User: The target is a bacterial type II toxin-antitoxin system RelE/ParE family toxin.

Target sequence: MMRVLWSRRAQRDVRRILEFLRDRNPLAAVAVAESLVAAGNALARMPMRYPERGDGYREMVVSRYHYIVRYELLADPDDKKRLAVGILSVWHPAQDRL

Starting nanobody, numbered sequentially: EVQLVESGGGLVQAGGSLRLFCAASGFTLSGFFMAWLRQAPGKRREWVALILPFGATIYADSVKDRFTISRDNAKNTVSLQMNSLKPEDTAIYFCARFRNAEPDLWGQGTQVTVSS

Structure prediction before any mutation:
């Protein structure tokens, strides 16, 4: 299984989503955040199954909540003979209208 | 055996500080959402702080800027640094593991008492 690395940006995105949803429904907010982290970490298996965009990154849609996880494949910083998954960002197409 | 054990509670004067610890055994806590909750006498258990697997943290408004949750993966512990303590912080403090968006494992709690 590939190592999954969460960028500082991606970590902040999940925190911001959790904070945004917490004020509306705290239990649902934890559920959404947990699902996003689990979906990102699941990219450790078969990370090439989602489409590559034209600028070298890939996008996974978390269909239950319609969030987009943007990620790339890169050399594992601890073992350059192996690939790792880098989670670049997490966002919702309509989150700035909520 | 899978357990969480809280420690570090005690009596402290208002304005003082205390550091709580939560030790996990039987599982690796780094992969879980971990939380501190508290329960004051006659009150329902309330959420205090949450830490995500990669280290992002969220706080209840009543403790924001005074409390800091952190994780030590090498020691398999979560801690709660509590500064500027108030009598209203008096409670039993619980460490919890979340699975499927629900707390599924609790410690027995550690008492924090803040005197005026």
């Amino acid at each position: 299984m590939m190592r999954v690395l969460w960028s500082r940006r991606a970590q902040r995105d999940v925190r911001r989503i959790l904070e945004f949803l917490r004020d509306r429904n705290p239990l649902a907010a934890v559920a959404v955040a947990e699902s996003l982290v689990a979906a990102g970490n699941a990219l450790a298996r078969m990370p090439m199954r989602y489409p590559e965009r034209g600028d070298g990154y890939r996008e996974m849609v978390v269909s239950r909540y319609h969030y987009i996880v943007r990620y790339e494949l890169l050399a594992d910083p601890d073992d350059k003979k192996r690939l790792a998954v880098g989670i670049l960002s997490v966002w919702h197409p309509a989150q700035d209208r909520l | 055996e899978v357990q969480l054990v809280e420690s570090g509670g005690g009596l402290v004067q208002a304005g003082g500080s205390l550091r709580l610890f939560c030790a996990a055994s039987g599982f690796t806590l780094s992969g879980f959402f971990m939380a501190w909750l508290r329960q004051a006498p006659g009150k329902r258990r309330e959420w205090v702080a949450l830490i995500l697997p990669f280290g992002a943290t969220i706080y209840a408004d009543s403790v924001k800027d005074r409390f800091t949750i952190s994780r030590d993966n090498a020691k398999n512990t979560v801690s709660l640094q509590m500064n500027s303590l108030k009598p209203e912080d008096t409670a039993i403090y619980f460490c919890a593991r979340f699975r499927n968006a629900e707390p599924d494992l609790w410690g027995q709690g550690t008492q924090v008492t803040v005197s005026s």

Expert: All structures and binding outcomes here are predictions from modeled complexes, not measurements.

User: What do the binder mutations F98Y and A101R do?

Expert: The design is predicted to bind worse. In CDR3, F98 originally rests against target V30, while A101 touches target A31 and hydrogen-bonds through its backbone to E34. The variant cannot be placed reliably, so neither mutation can be singled out.

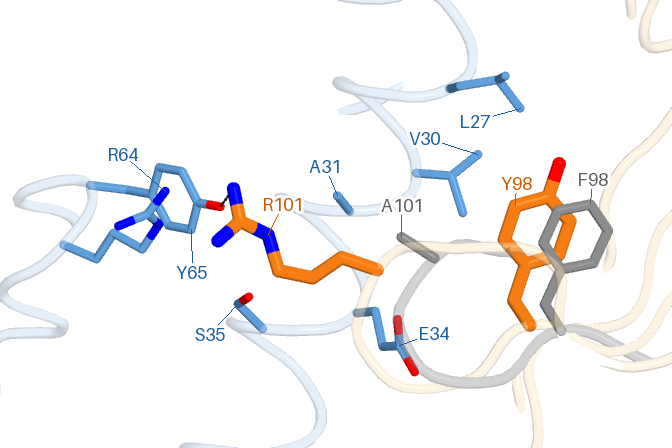
A101R and F98Y near target V30, A31 and E34, with old side chains gray, new ones orange and target residues blue. Dashes in these pictures mark polar contacts in a single prediction; the text follows the consensus of the predictions, so the two can differ.

User: And F54Q with A101I?

Expert: Predicted affinity falls, and the binding mode is uncertain. F54 in CDR2 covers target W6, Q11, V14 and V37, a largely nonpolar patch that glutamine may suit poorly. The branched isoleucine could also contribute.

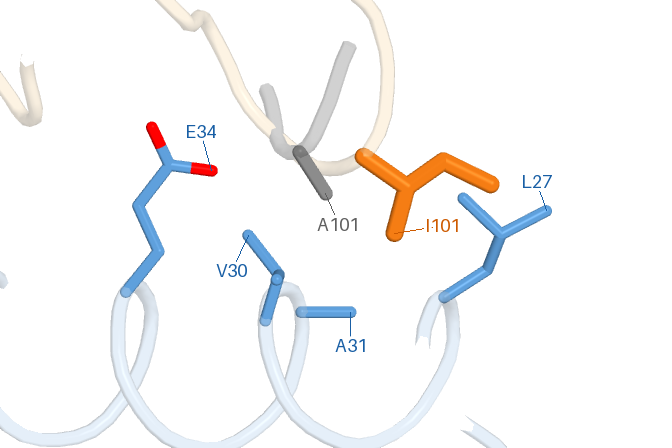
A101I overlaid on the earlier pose, near target A31 and E34.

User: What about A56S, T57L and F98Y?

Expert: Together they are predicted to be neutral and are not kept. In CDR2, position 56 still only grazes target R15, and 57 loses its faint contact there. Y98 meets target V30 as phenylalanine does, and binder L50 gains contacts with target L18 and V30.

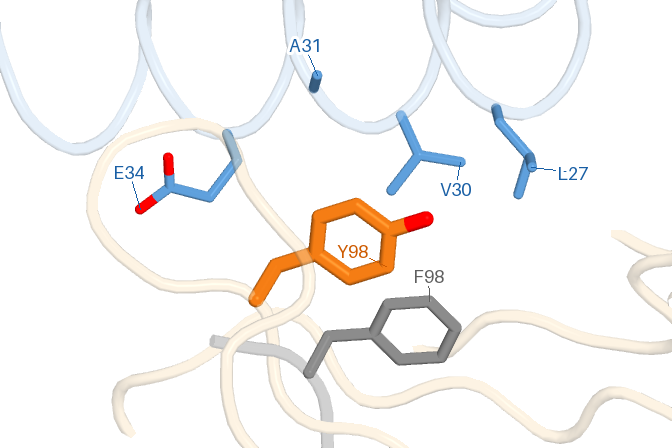
F98Y beside target V30.

User: How do F33N, A56V and T57S fare?

Expert: This design is predicted to bind better and becomes the best design so far. N33 in CDR1 only skims target A33, E34 and V37, where phenylalanine sits firmly. However, V56 now nestles against target Q11, V14 and R15, and binder L52 gains target L18 and A33. S57, like threonine, just brushes R15. Closer CDR2 packing may explain the gain, though no mutation is isolated.

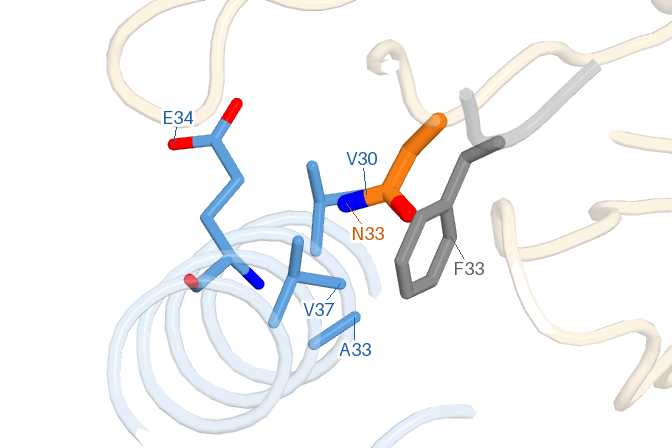
F33N facing target A33, E34 and V37.

User: What does R99K do?

Expert: Predicted affinity is about unchanged, so R99 stays. Lysine keeps the charge at this CDR3 position but loses the backbone hydrogen bond to target E34, which suggests that bond is dispensable.

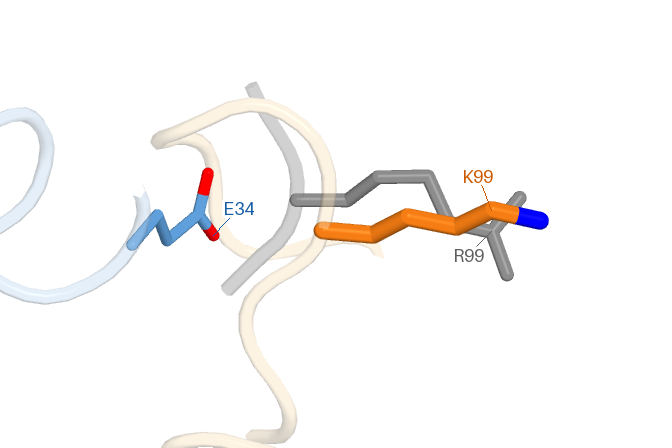
R99K near target E34.

User: And N33I, F54P and F98Y?

Expert: The combination is inferior by the score. I33 settles against target A33 and E34, and Y98 retains target V30. P54 keeps target W6 but loses V14 and V37, so the reduced nonpolar coverage is a plausible cause.

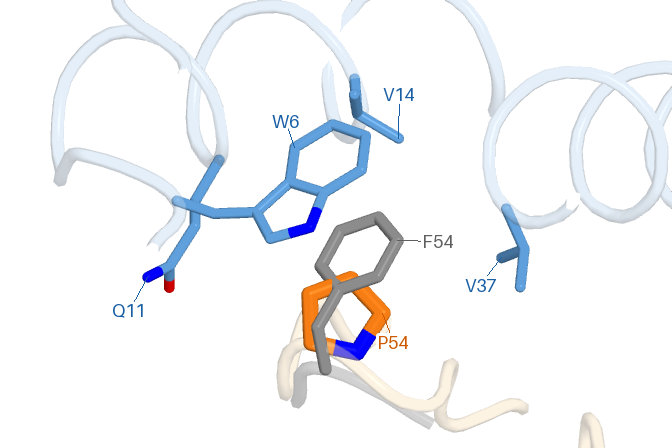
F54P near target W6, V14 and V37.

User: What if L29F accompanies F54P and F98Y?

Expert: That design is predicted to bind far worse, with no dependable placement. L29 in CDR1 has no lasting target contact to lose. Removing the F54 ring from target W6, V14 and V37 is again a suspect, but the effects cannot be separated.

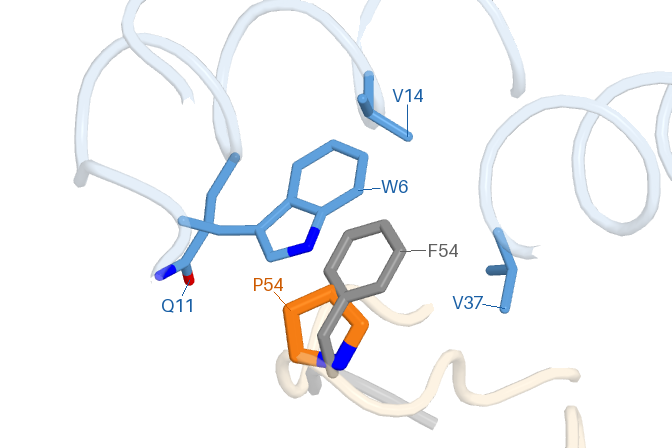
F54P with target W6, Q11, V14 and V37.

User: How about N33Q, I58L and N100F?

Expert: They are predicted to be deleterious. Q33 gains a hydrogen bond to the backbone of target E34, and F100 preserves its own backbone bond to that residue. In CDR2, L58 keeps target L18 and E19 but trades R15 for R22. These contacts do not explain the decline.

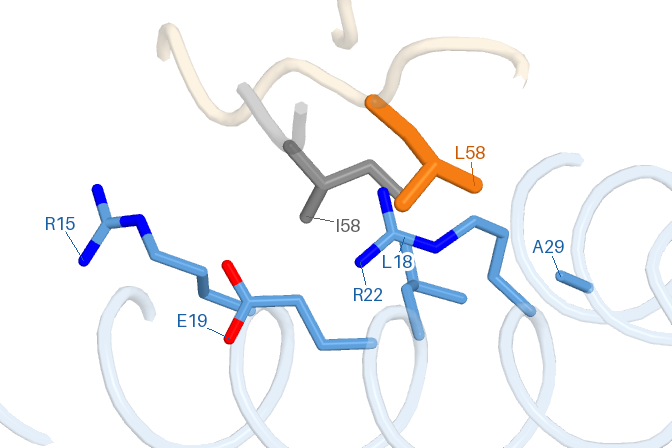
I58L among target R15, L18, E19 and R22.

User: What happens with R99D?

Expert: The charge reversal is predicted to be neutral and is not kept. Aspartate loses the backbone bond to target E34 and brings a like charge near it. The binder shifts: W47 leaves target R22, and V56 leaves target Q11 and V14. Meanwhile, N33 bonds to the backbone of target V30, and L52 gains target A29 and V30, perhaps compensating.

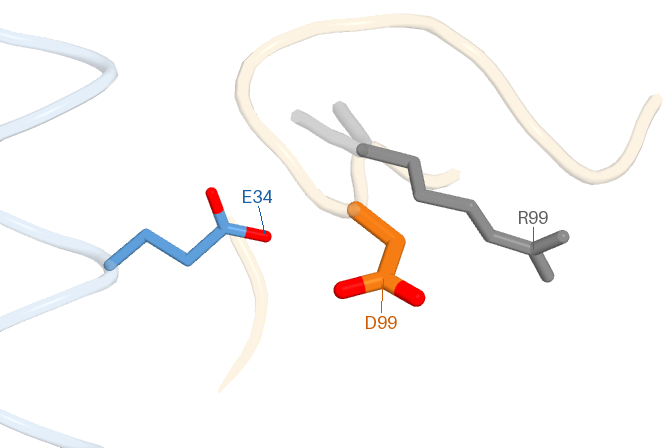
R99D near target E34.

User: And V56I?

Expert: Predicted affinity falls. Isoleucine contacts target R15 and L18, whereas valine contacts Q11, V14 and R15. Binder W47 and Y59 lose their hold on target R22, and I58 trades target L18 for R22. Although F54 gains a backbone bond to target R15, one extra carbon seems enough to disturb the fit.

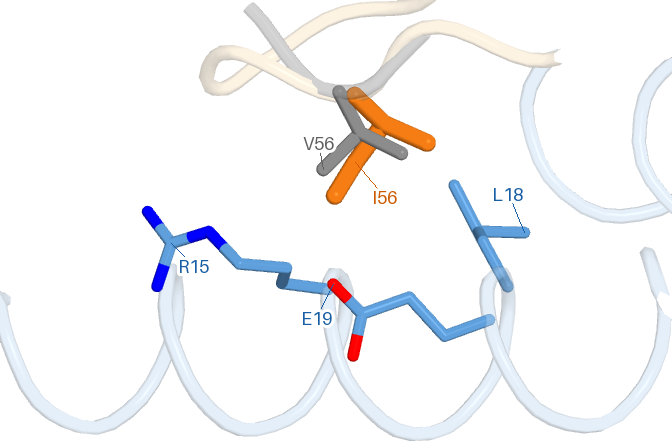
V56I near target R15 and L18, with the old binder overlaid on the new pose.

User: What do F32Y and F98Y do together?

Expert: The pair is superior by the score, giving a new best design so far. Position 32 in CDR1 has no persistent target contact with either ring, Y98 still meets target V30, and binder V56 loses target V14. The contacts leave the gain unexplained.

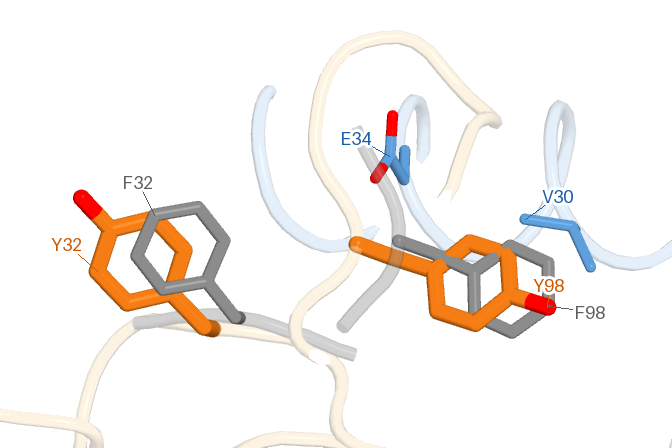
F98Y and F32Y, with target V30 and E34.

User: What about N33Y with Y98N?

Expert: Predicted affinity falls sharply. N98 no longer holds target V30, which the bulky Y33 now contacts instead. Binder W47 and Y59 lose target R22, and V56 loses target Q11, although F54 and I58 each gain a contact. Moving the ring from 98 to 33 appears to unsettle the wider interface.

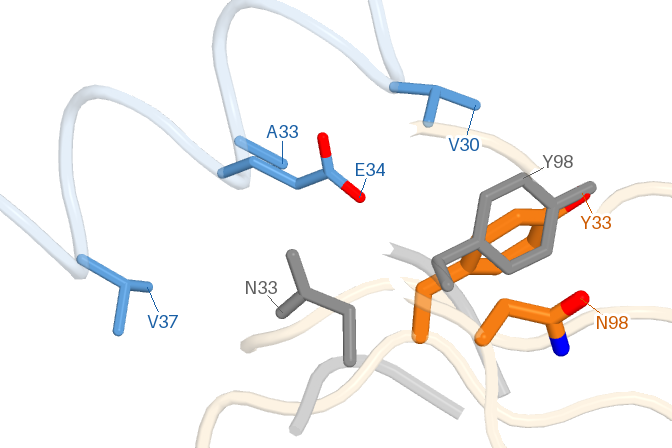
N33Y and Y98N near target V30, A33 and E34.

User: And F54H, V56E and R99V?

Expert: The design is predicted to bind far worse, and its orientation is unresolved. Two nonpolar residues that cover target W6, Q11, V14 and R15 turn polar or charged. They are likelier causes than R99V, since position 99 tolerates lysine and aspartate despite losing its bond to target E34.

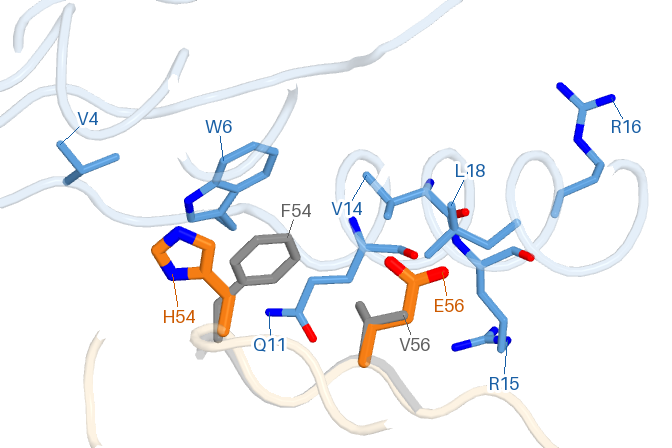
F54H and V56E overlaid on the earlier pose, near target W6, Q11, V14 and R15.

User: What does P103V do?

Expert: It is predicted to be beneficial and joins the best design so far. Neither residue makes lasting contact with the target. Replacing proline may let CDR3 adopt a more suitable shape, but the contacts offer no evidence for this.

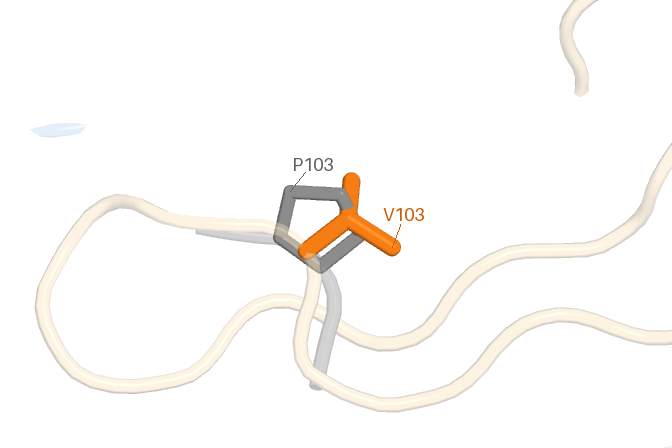
P103V, with no target residue close enough to draw.

User: And A101R on its own?

Expert: Predicted affinity holds steady, so alanine stays. Arginine preserves the contact with target A31 and the backbone bond to E34. It also reaches target R64, where added packing may be offset by repulsion between positive charges.

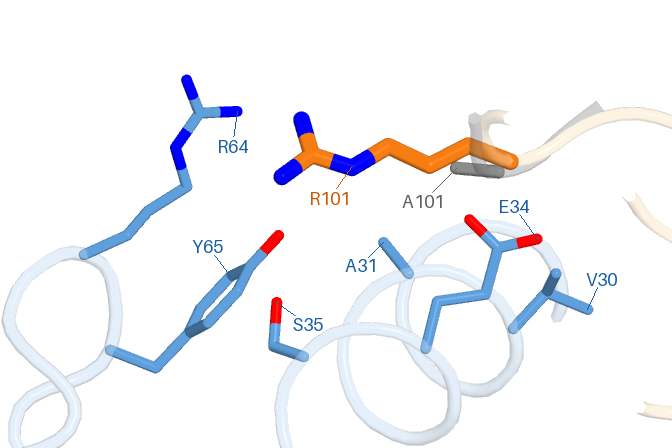
A101R near target A31, E34 and R64.

User: How do L50W, V56Q and I58N fare?

Expert: They are far inferior by the score, and no reliable complex emerges. Tryptophan adds bulk in CDR2 where L50 only grazes target A33. Polar amides replace V56, against target Q11, V14 and R15, and I58, against L18 and E19. Crowding, lost hydrophobic packing or both could be responsible.

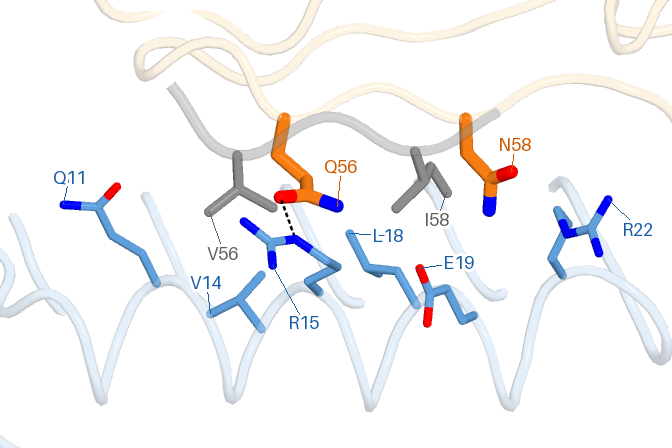
V56Q and I58N near target V14, R15, L18 and E19.

User: What about L52G, Y98K and N100S?

Expert: These are predicted to be strongly deleterious, leaving the placement uncertain. Glycine removes the side chain that spans target L18, A33 and V37, and lysine replaces the ring on nonpolar V30. Either seems more costly than N100S, since position 100 bonds to target E34 through its backbone.

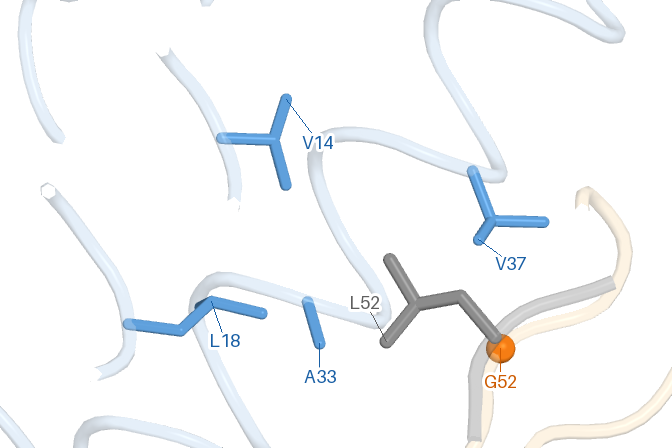
L52G overlaid on the earlier pose, near target L18, A33 and V37.

User: And L29F alone?

Expert: Predicted affinity rises, and the mutation is kept. Neither side chain consistently touches the target, so any effect is probably indirect, perhaps through the shape of CDR1. This suggests L29F is not itself the problem in the earlier design containing F54P.

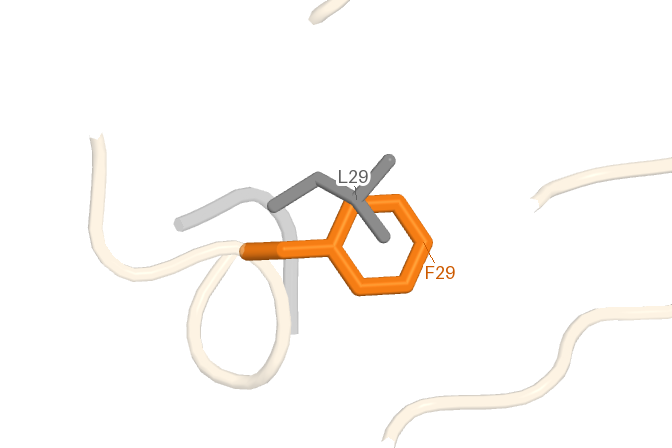
L29F, with no target residue near enough to show.

User: Which design is best overall, and what does this target want?

Expert: The best design carries L29F, F32Y, F33N, A56V, T57S, F98Y and P103V. It is predicted to bind far better than the start, with a confidently modeled interface.

Final sequence: EVQLVESGGGLVQAGGSLRLFCAASGFTFSGYNMAWLRQAPGKRREWVALILPFGVSIYADSVKDRFTISRDNAKNTVSLQMNSLKPEDTAIYFCARYRNAEVDLWGQGTQVTVSS

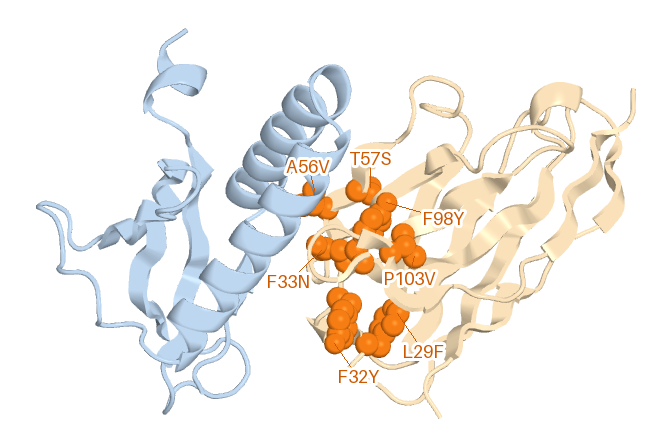
The final complex, with the target pale blue, the binder pale orange and side chains that differ from the start as orange spheres.

The predictions favor a nonpolar CDR2 surface against the target's helices. Binder L52 spans target L18, A33 and V37, and P53 also meets V37. The F54 ring covers target W6 and V14, a compact V56 fits against Q11, V14 and R15, and I58 lies along L18, E19 and R22. Target R22 is also held by packing from framework W47, a salt bridge from D61 and a backbone bond from Y59.

In CDR3, the predictions favor an aromatic ring at 98 against target V30, with the backbones of 100 and 101 bonding to target E34. Position 99 tolerates either charge, and arginine at 101 adds nothing. Away from the contacts, F29 and V103 each raise predicted affinity.

The predictions argue against isoleucine at 56. They also disfavor designs that replace F54, strip L52, put glutamate or glutamine at 56, substitute I58, remove the ring at 98 or enlarge N33, although those mutations appear only in combinations.